# Shaping a nanobody against a nonstructural protein

The surface this nanobody covered on its target, a nonstructural protein, spanned two helical stretches, a strand and a loop near the end of the chain. It mixed hydrophobic side chains with acidic and basic ones.

The target sequence, possibly one domain of the protein: MKLNVYVIRDQRTCFMTPTFDYNDQSAIRNFEHAVLQKESLFNSHAEDYSIYRIGEYDNQTGIISPEVSPVLILDGKDFGSFKEVH

The starting nanobody: QVQLVESGGGLVQAGGSLRLSCAASGFTYQVWRMEWYRQAPGKEREGVARIFLYGHGTRYADSVKGRFTISRDNAKNTVYLQMNSLKPEDTAVYYCNVNTKIGPDRREDYWGQGTQVTVSA

A model of the two together, with the target as the first chain:
């Protein structure tokens, strides 16, 4: 079975410890929950975080295969207030 | 070529209903967030409703809560705004908006041409 490898990036510092998920849809749902939880580390600065897919892991071979470069999946800025137009 | 095409506007009596649609095409990134805005004559454009890719995480302006419902059909890449119990103060041009990340430090902001909604007393 192949899993995707994801990282959350704090745009001011660095990429965080990788996690595994089955697909981008599941990873996005988990990221959204992390950003919207009031007690979450991410909640107070949601707009500074983004999630990337960085590779895959094959549990039959034990091989991690990287993406050529991190693939942006979702930007935390999407959870902000309605924008002021003008 | 990114396109946002609104439809479904028109003239309706107070208390009536309309359903707006916005078909999106030509995006190179997955469109996570789609929104409706509106602009009444002499007023600034204001946010009305937001929906995320998987249909959860909806948000509404206080002035429309309980009356408007946003929904999304990902197979058609189309967002809808069901407007019920319409009031004259809902009269405005309604715009579909996508604001999306297109690169590591770049976001782009796309607007449709708008669709007129007129609610008569």
């Amino acid at each position: 079975m192949k899993l995707n490898v994801y990282v959350i990036r704090d745009q001011r510092t660095c990429f965080m410890t990788p996690t595994f998920d089955y697909n981008d849809q599941s990873a996005i749902r988990n990221f959204e929950h992390a950003v919207l939880q009031k007690e979450s580390l991410f909640n107070s600065h949601a707009e500074d975080y983004s999630i990337y897919r960085i590779g895959e892991y094959d549990n039959q071979t034990g091989i991690i295969s990287p993406e050529v470069s991190p693939v942006l999946i979702l930007d935390g800025k999407d959870f902000g207030s309605f924008k002021e137009v003008h | 070529q990114v396109q946002l095409v609104e439809s479904g506007g028109g003239l309706v009596q107070a208390g009536g209903s309309l359903r707006l649609s916005c078909a999106a095409s030509g995006f190179t990134y997955q469109v996570w967030r789609m929104e409706w805005y509106r602009q009444a004559p002499g007023k600034e454009r204001e946010g009305v409703a937001r929906i995320f890719l998987y249909g959860h995480g909806t948000r509404y302006a206080d002035s429309v809560k309980g009356r408007f419902t946003i929904s999304r059909d990902n197979a058609k890449n189309t967002v809808y705004l069901q407007m019920n119990s319409l009031k004259p103060e809902d009269t405005a041009v309604y715009y579909c908006n996508v604001n999306t990340k297109i690169g590591p430090d770049r976001r782009e902001d796309y607007w449709g041409q708008g669709t007129q909604v007129t609610v008569s007393a």

Nothing was measured in a lab: the structures were predicted, and each effect was judged by how a model rated the interface. Numbering runs sequentially along each chain, not by an antibody scheme.

At the start, the binder's CDR1 and CDR2 loops lay against target helix residues including Ile28, Glu32 and Asp78. CDR3 reached the target's Asp75 and Lys83, and the framework met its Phe82 and Val85. Each variant was built on the best design so far, called the working design, and compared with it.

## R50K

In CDR2, Arg50 hydrogen-bonded to the backbone of target Gly80 and rested against target Phe82. Swapping it for lysine reduced predicted binding. The model could no longer place the binder reliably, which suggests that positive charge alone did not replace arginine's flat, hydrogen-bonding guanidinium group.

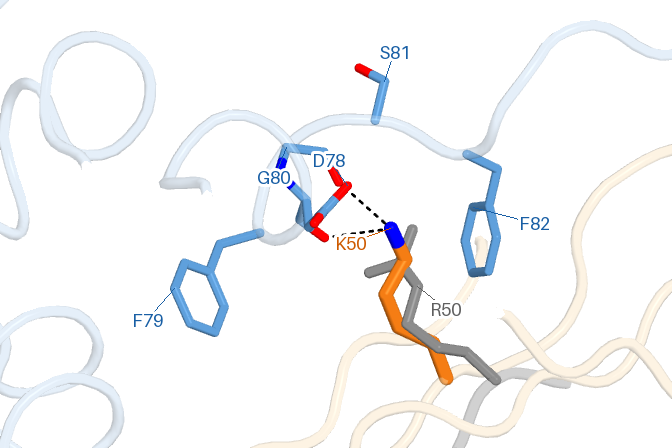
R50K beside target Gly80 and Phe82, with the old side chain in gray, the new one in orange and target residues in blue. Throughout, dashed lines are the polar contacts of just the one model drawn; the discussion ignores those that don't recur across predictions.

## G47Y, R50Y and Y54T

This variant changed Arg50 along with framework Gly47, which grazed target Phe82, and CDR2's Tyr54, which leaned on target Gln25 and Ile28. Computed binding went down sharply. With no dependable structure, the loss could not be assigned to any one mutation.

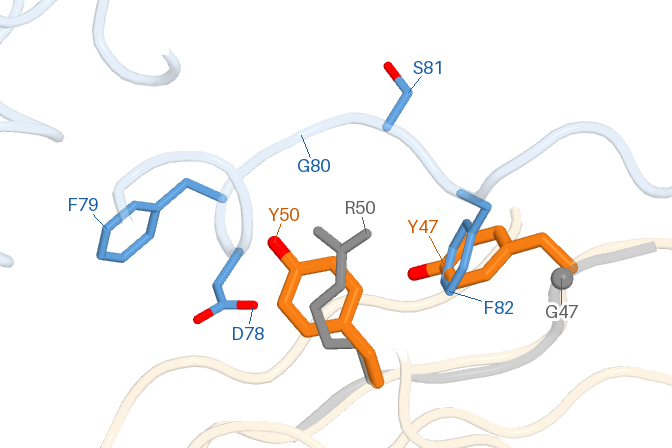
R50Y and G47Y laid onto the earlier design's pose, near target Asp78 through Phe82.

## Q30W, F52T and Y54G

CDR1's Gln30 had no lasting contact with the target. In CDR2, Phe52 lay against target Asp78 and Phe79, and Tyr54 against target Gln25 and Ile28. Replacing all three brought a large predicted gain, and this became the working design.

Trp30 met target Asp24, Ile28 and Ile73. Thr52 kept the old phenylalanine's contacts and hydrogen-bonded to target Glu32, as did the backbone of Gly54. Elsewhere, binder Trp32 gained a bond to the backbone of target Ile73, and binder Glu35 a salt bridge with target Lys83, though a few contacts were lost. Removing two rings plausibly let CDR2 settle around Glu32, but this variant did not separate the three contributions.

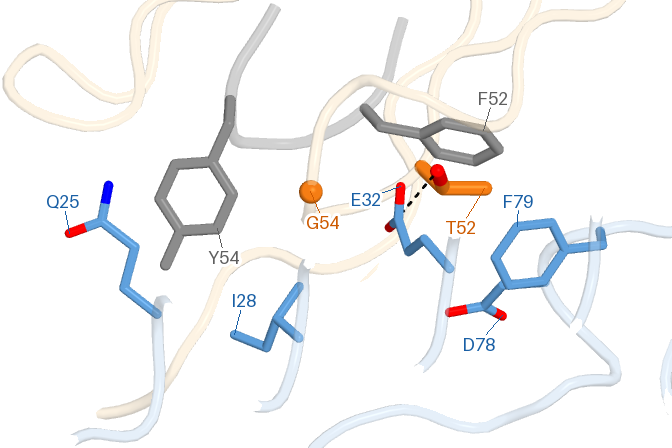
F52T and Y54G with target Gln25, Ile28, Glu32, Asp78 and Phe79.

## T52V

The binder's new Thr52, bonded to target Glu32, was changed to valine. Predicted affinity decreased steeply, and the binding mode became uncertain. Valine has nearly the same shape, with a methyl in place of the hydroxyl, so the hydrogen bond was probably important.

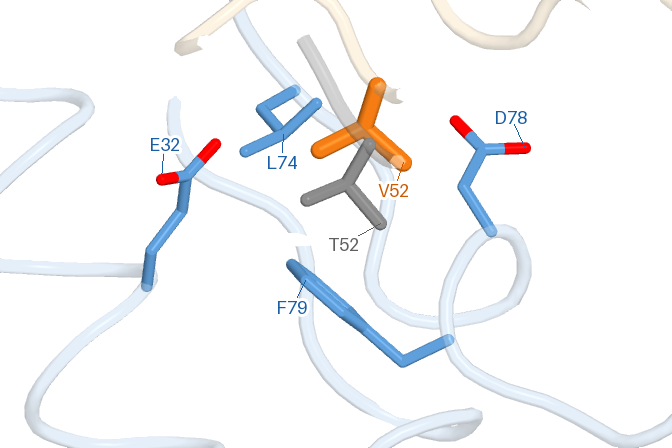
T52V with target Glu32, Leu74, Asp78 and Phe79.

## R50Y

Binder Arg50 now bonded to the backbone of target Asp78, Phe79 and Gly80, and pressed against Phe79 and Phe82. With tyrosine there, the variant scored below the working design.

Tyr50 kept the bonds to Phe79 and Gly80 but missed Asp78. Binder Arg33 traded its salt bridge with target Asp78 for backbone bonds, and binder His56 lost a bond to target Glu32. A single hydroxyl apparently served this stretch of backbone less well than arginine's several donors.

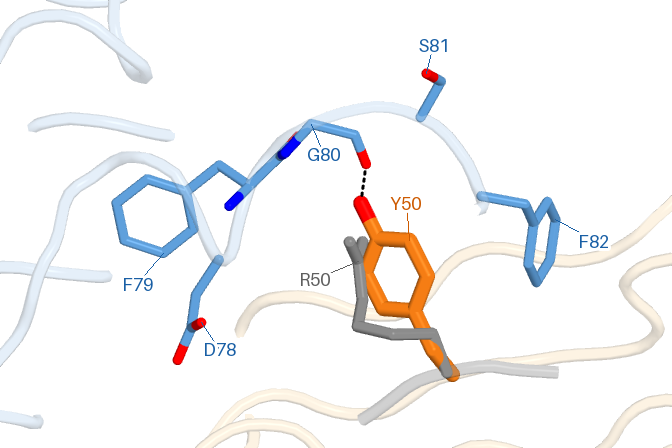
R50Y alongside target Asp78 through Phe82.

## V48Y

Framework Val48, which only brushed target Phe82, became tyrosine. The result was a predicted loss. Tyr48 made equally marginal contact, so the interface offered no explanation.

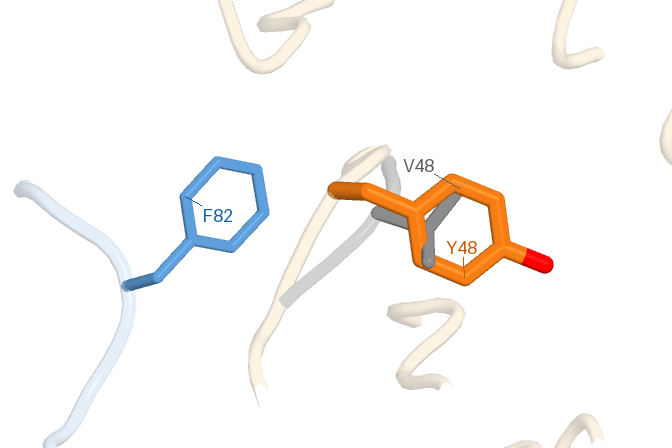
V48Y near target Phe82.

## L53K, G55Q and R107N

In CDR2, Leu53 sat against target Ile28 and Leu74, and the Gly55 backbone bonded to target Glu32. CDR3's Arg107 formed a salt bridge with target Asp78. Mutating them together greatly reduced predicted binding and left no trustworthy pose. A charge beside hydrophobic residues, a less flexible loop or the missing salt bridge could each have contributed.

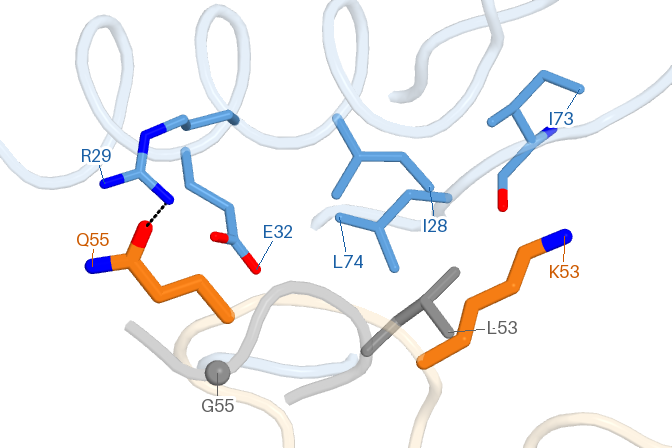
L53K and G55Q with target Ile28, Glu32 and Leu74.

## G55V

Here binder Gly55, a backbone partner of target Glu32, was changed alone, to valine. Computed binding went far down, and the model did not settle on a placement. Glycine allows backbone angles that branched valine resists, so the loop may have lost the shape that suited Glu32.

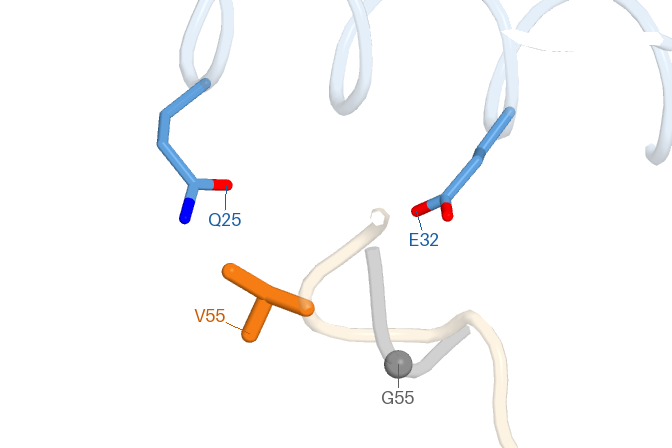
G55V near target Gln25 and Glu32.

## W30I, L53F and G55K

These mutations replaced binder Trp30, which touched target Asp24, Ile28 and Ile73, together with Leu53 on the hydrophobic patch and Gly55 beside target Glu32. The variant scored far below the working design. Its contacts could not be read with confidence. The result fit a need for glycine at 55, although the other changes may also have mattered.

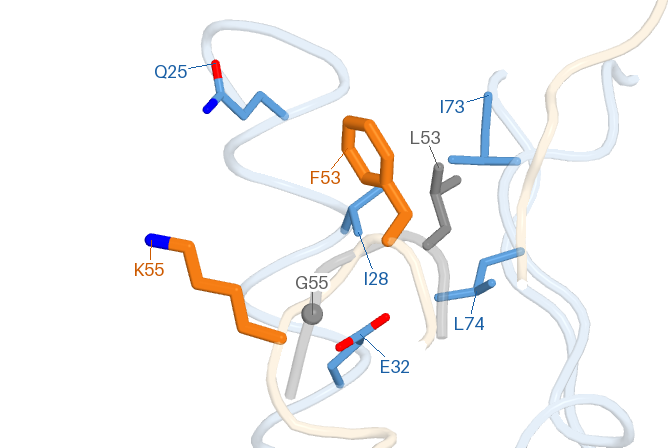
L53F and G55K laid onto the earlier design's pose, with target Ile28, Glu32 and Leu74.

## T100V

CDR3's Thr100, which had no consistent target contact, became valine. Predicted binding improved, and the mutation was carried forward. Val100 had no regular partner either, so the contacts did not explain the gain; an effect on the loop's own shape is one possibility.

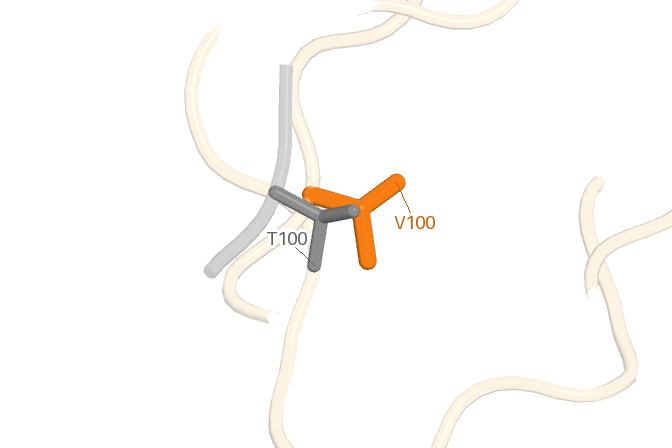
T100V, with no target residue close enough to be drawn.

## T52F

Binder Thr52, still bonded to target Glu32, was returned to the original phenylalanine. A large predicted loss followed. The ring touched target Glu32, Leu36, Asp78 and Phe79 but offered no hydrogen bond, and binder Trp32 lost its hold on target Leu72 and Ile73. As with valine, a nonpolar side chain seemed a poor substitute for the hydroxyl.

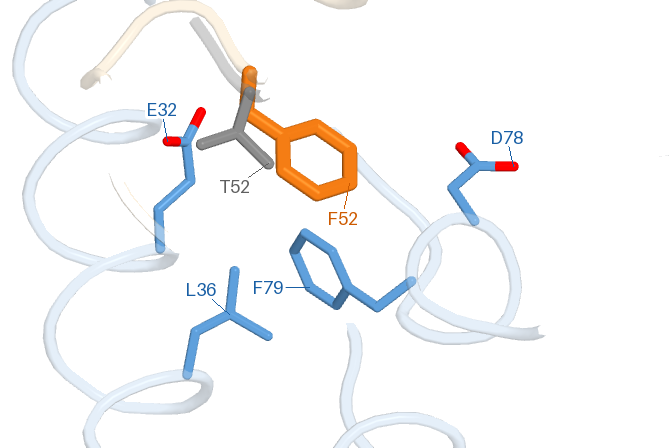
T52F with target Glu32, Leu36, Asp78 and Phe79, the old binder laid onto the new pose.

## W30D, T52L and L53P

By this point binder Trp30 only skimmed target Val71, Leu72 and Ile73, while Thr52 bonded to target Glu32 and Leu53 lay against target Ile28. With all three replaced, predicted affinity decreased greatly.

Asp30 found no stable partner, and Pro53 touched target Ile28 and Leu74. Leu52 reached Glu32 without bonding to it, and binder Trp32 lost its bond to target Ile73. This echoed T52F, though position 52 could not be blamed alone.

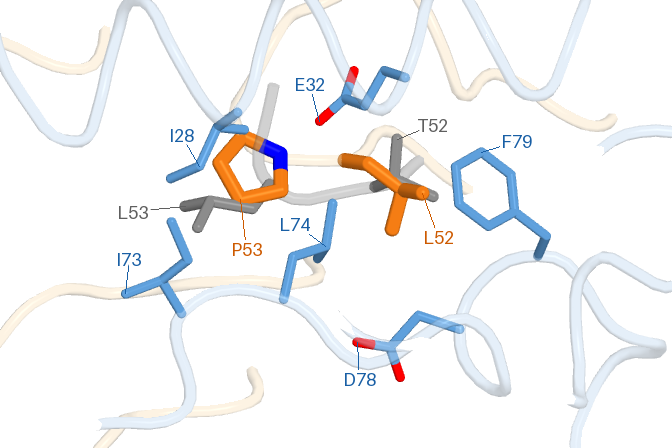
T52L and L53P with target Ile28, Glu32, Leu74, Asp78 and Phe79.

## N99D

In CDR3, Asn99 made no sustained contact with the target. Changing it to aspartate sent computed binding up, and this variant became the working design.

Asp99 formed a salt bridge with target Lys83, and binder Asn97 came to rest against the same lysine. The added attraction probably outweighed the costs: Asp99 sat near the like charge of target Asp78, binder Arg33 lost its salt bridge to that residue, and binder Tyr37 gave up some contact with Lys83.

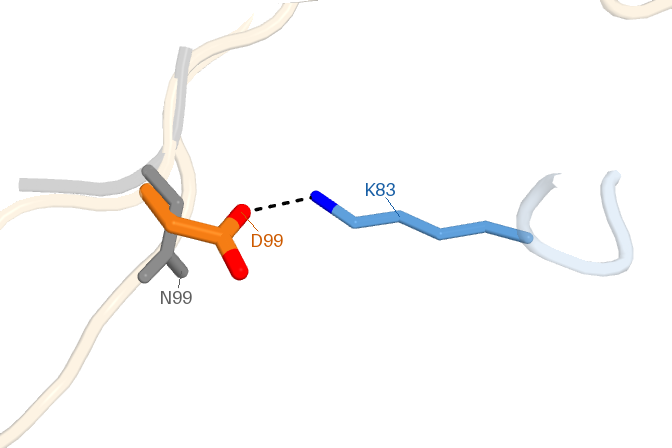
N99D beside target Lys83.

## V48L

Framework Val48, still at the fringe of target Phe82, became leucine. Predicted binding was essentially unchanged, so valine stayed. Leu48 was just as peripheral, and although binder Asp109's salt bridge with target Lys83 became a simple contact, there was no clear net effect.

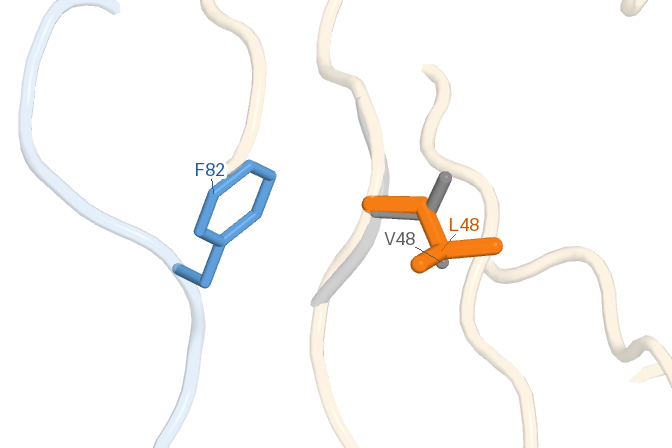
V48L near target Phe82.

## T52L, G54N and D109N

This variant altered binder Thr52 and Gly54, both bonded to target Glu32, and CDR3's Asp109, paired with target Lys83. It scored far below the working design.

Leu52 touched only target Asp78, Asn54 bonded to the backbone of target Ile73, and Asn109 hardly reached Lys83. Weakening the hold on both Glu32 and Lys83 was a likely cause, though the shares were unknown.

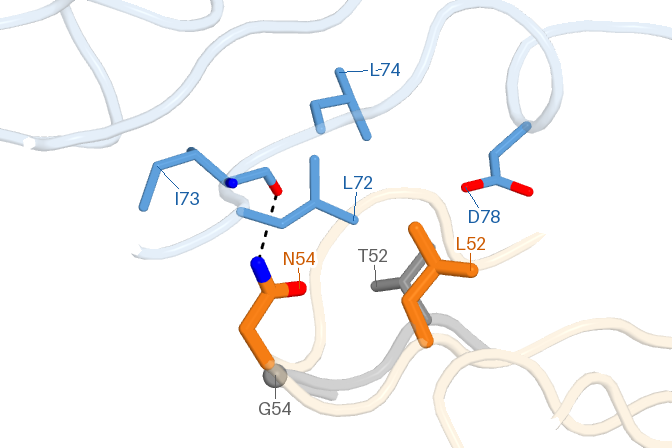
T52L and G54N with target Leu72, Ile73, Leu74 and Asp78, the old binder laid onto the new pose.

## R50Y alongside Asp99 and Val100

Binder Arg50, still bonded to the backbone of target Asp78, Phe79 and Gly80, was changed to tyrosine in the updated working design. Predicted binding was again reduced. Tyr50 lacked the Asp78 bond as before, and new backbone bonds from binder Arg33 apparently did not compensate.

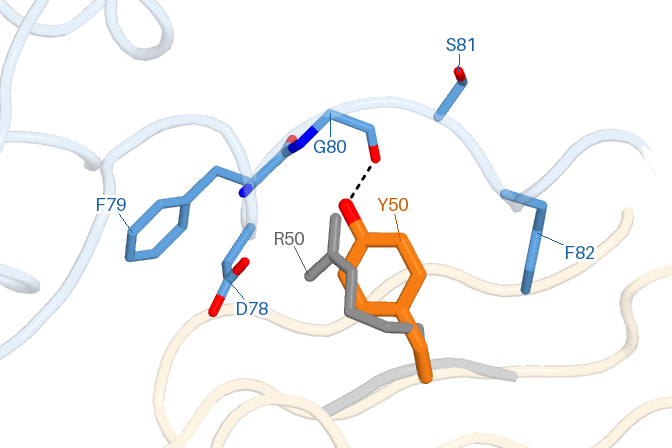
R50Y with target Asp78, Phe79, Gly80 and Phe82.

## What this target wants from a binder

The best design carried Q30W, F52T, Y54G, N99D and T100V. Its predicted binding was far above that of the start, with a confidently modelled interface.

Its sequence: QVQLVESGGGLVQAGGSLRLSCAASGFTYWVWRMEWYRQAPGKEREGVARITLGGHGTRYADSVKGRFTISRDNAKNTVYLQMNSLKPEDTAVYYCNVDVKIGPDRREDYWGQGTQVTVSA

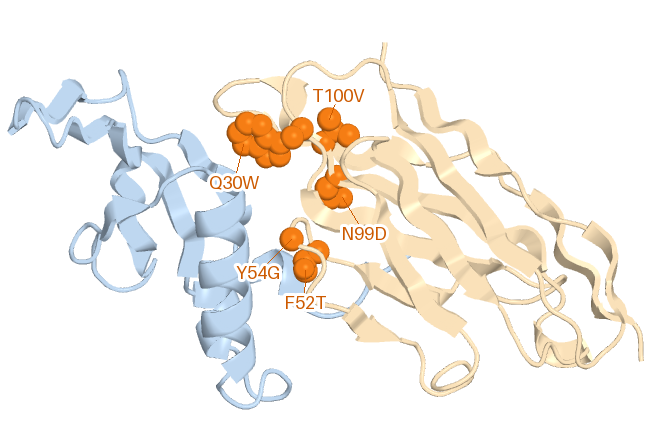
The whole final complex, with the target in pale blue, the binder in pale orange and side chains that differ from the start as orange spheres.

The predictions favored a compact CDR2 that offered hydrogen bonds to target Glu32, through the Thr52 hydroxyl, the backbones of Gly54 and Gly55, and His56. They also favored arginine at binder position 50, reaching the target backbone from Asp78 to Gly80, and acidic partners for target Lys83, with Asp99 joining the binder's Glu35 and Asp109.

Binder Trp30, Trp32 and Leu53 covered the target's hydrophobic Ile28, Leu72 and Ile73, while framework Tyr37 met target Phe82 and Val85, though none was tested alone. Valine was preferred to threonine at binder position 100 without a clear contact.

The changes to avoid in the binder, by these predictions, were nonpolar residues at 52, side chains at 55 (valine most clearly), lysine or tyrosine at 50, and tyrosine at 48.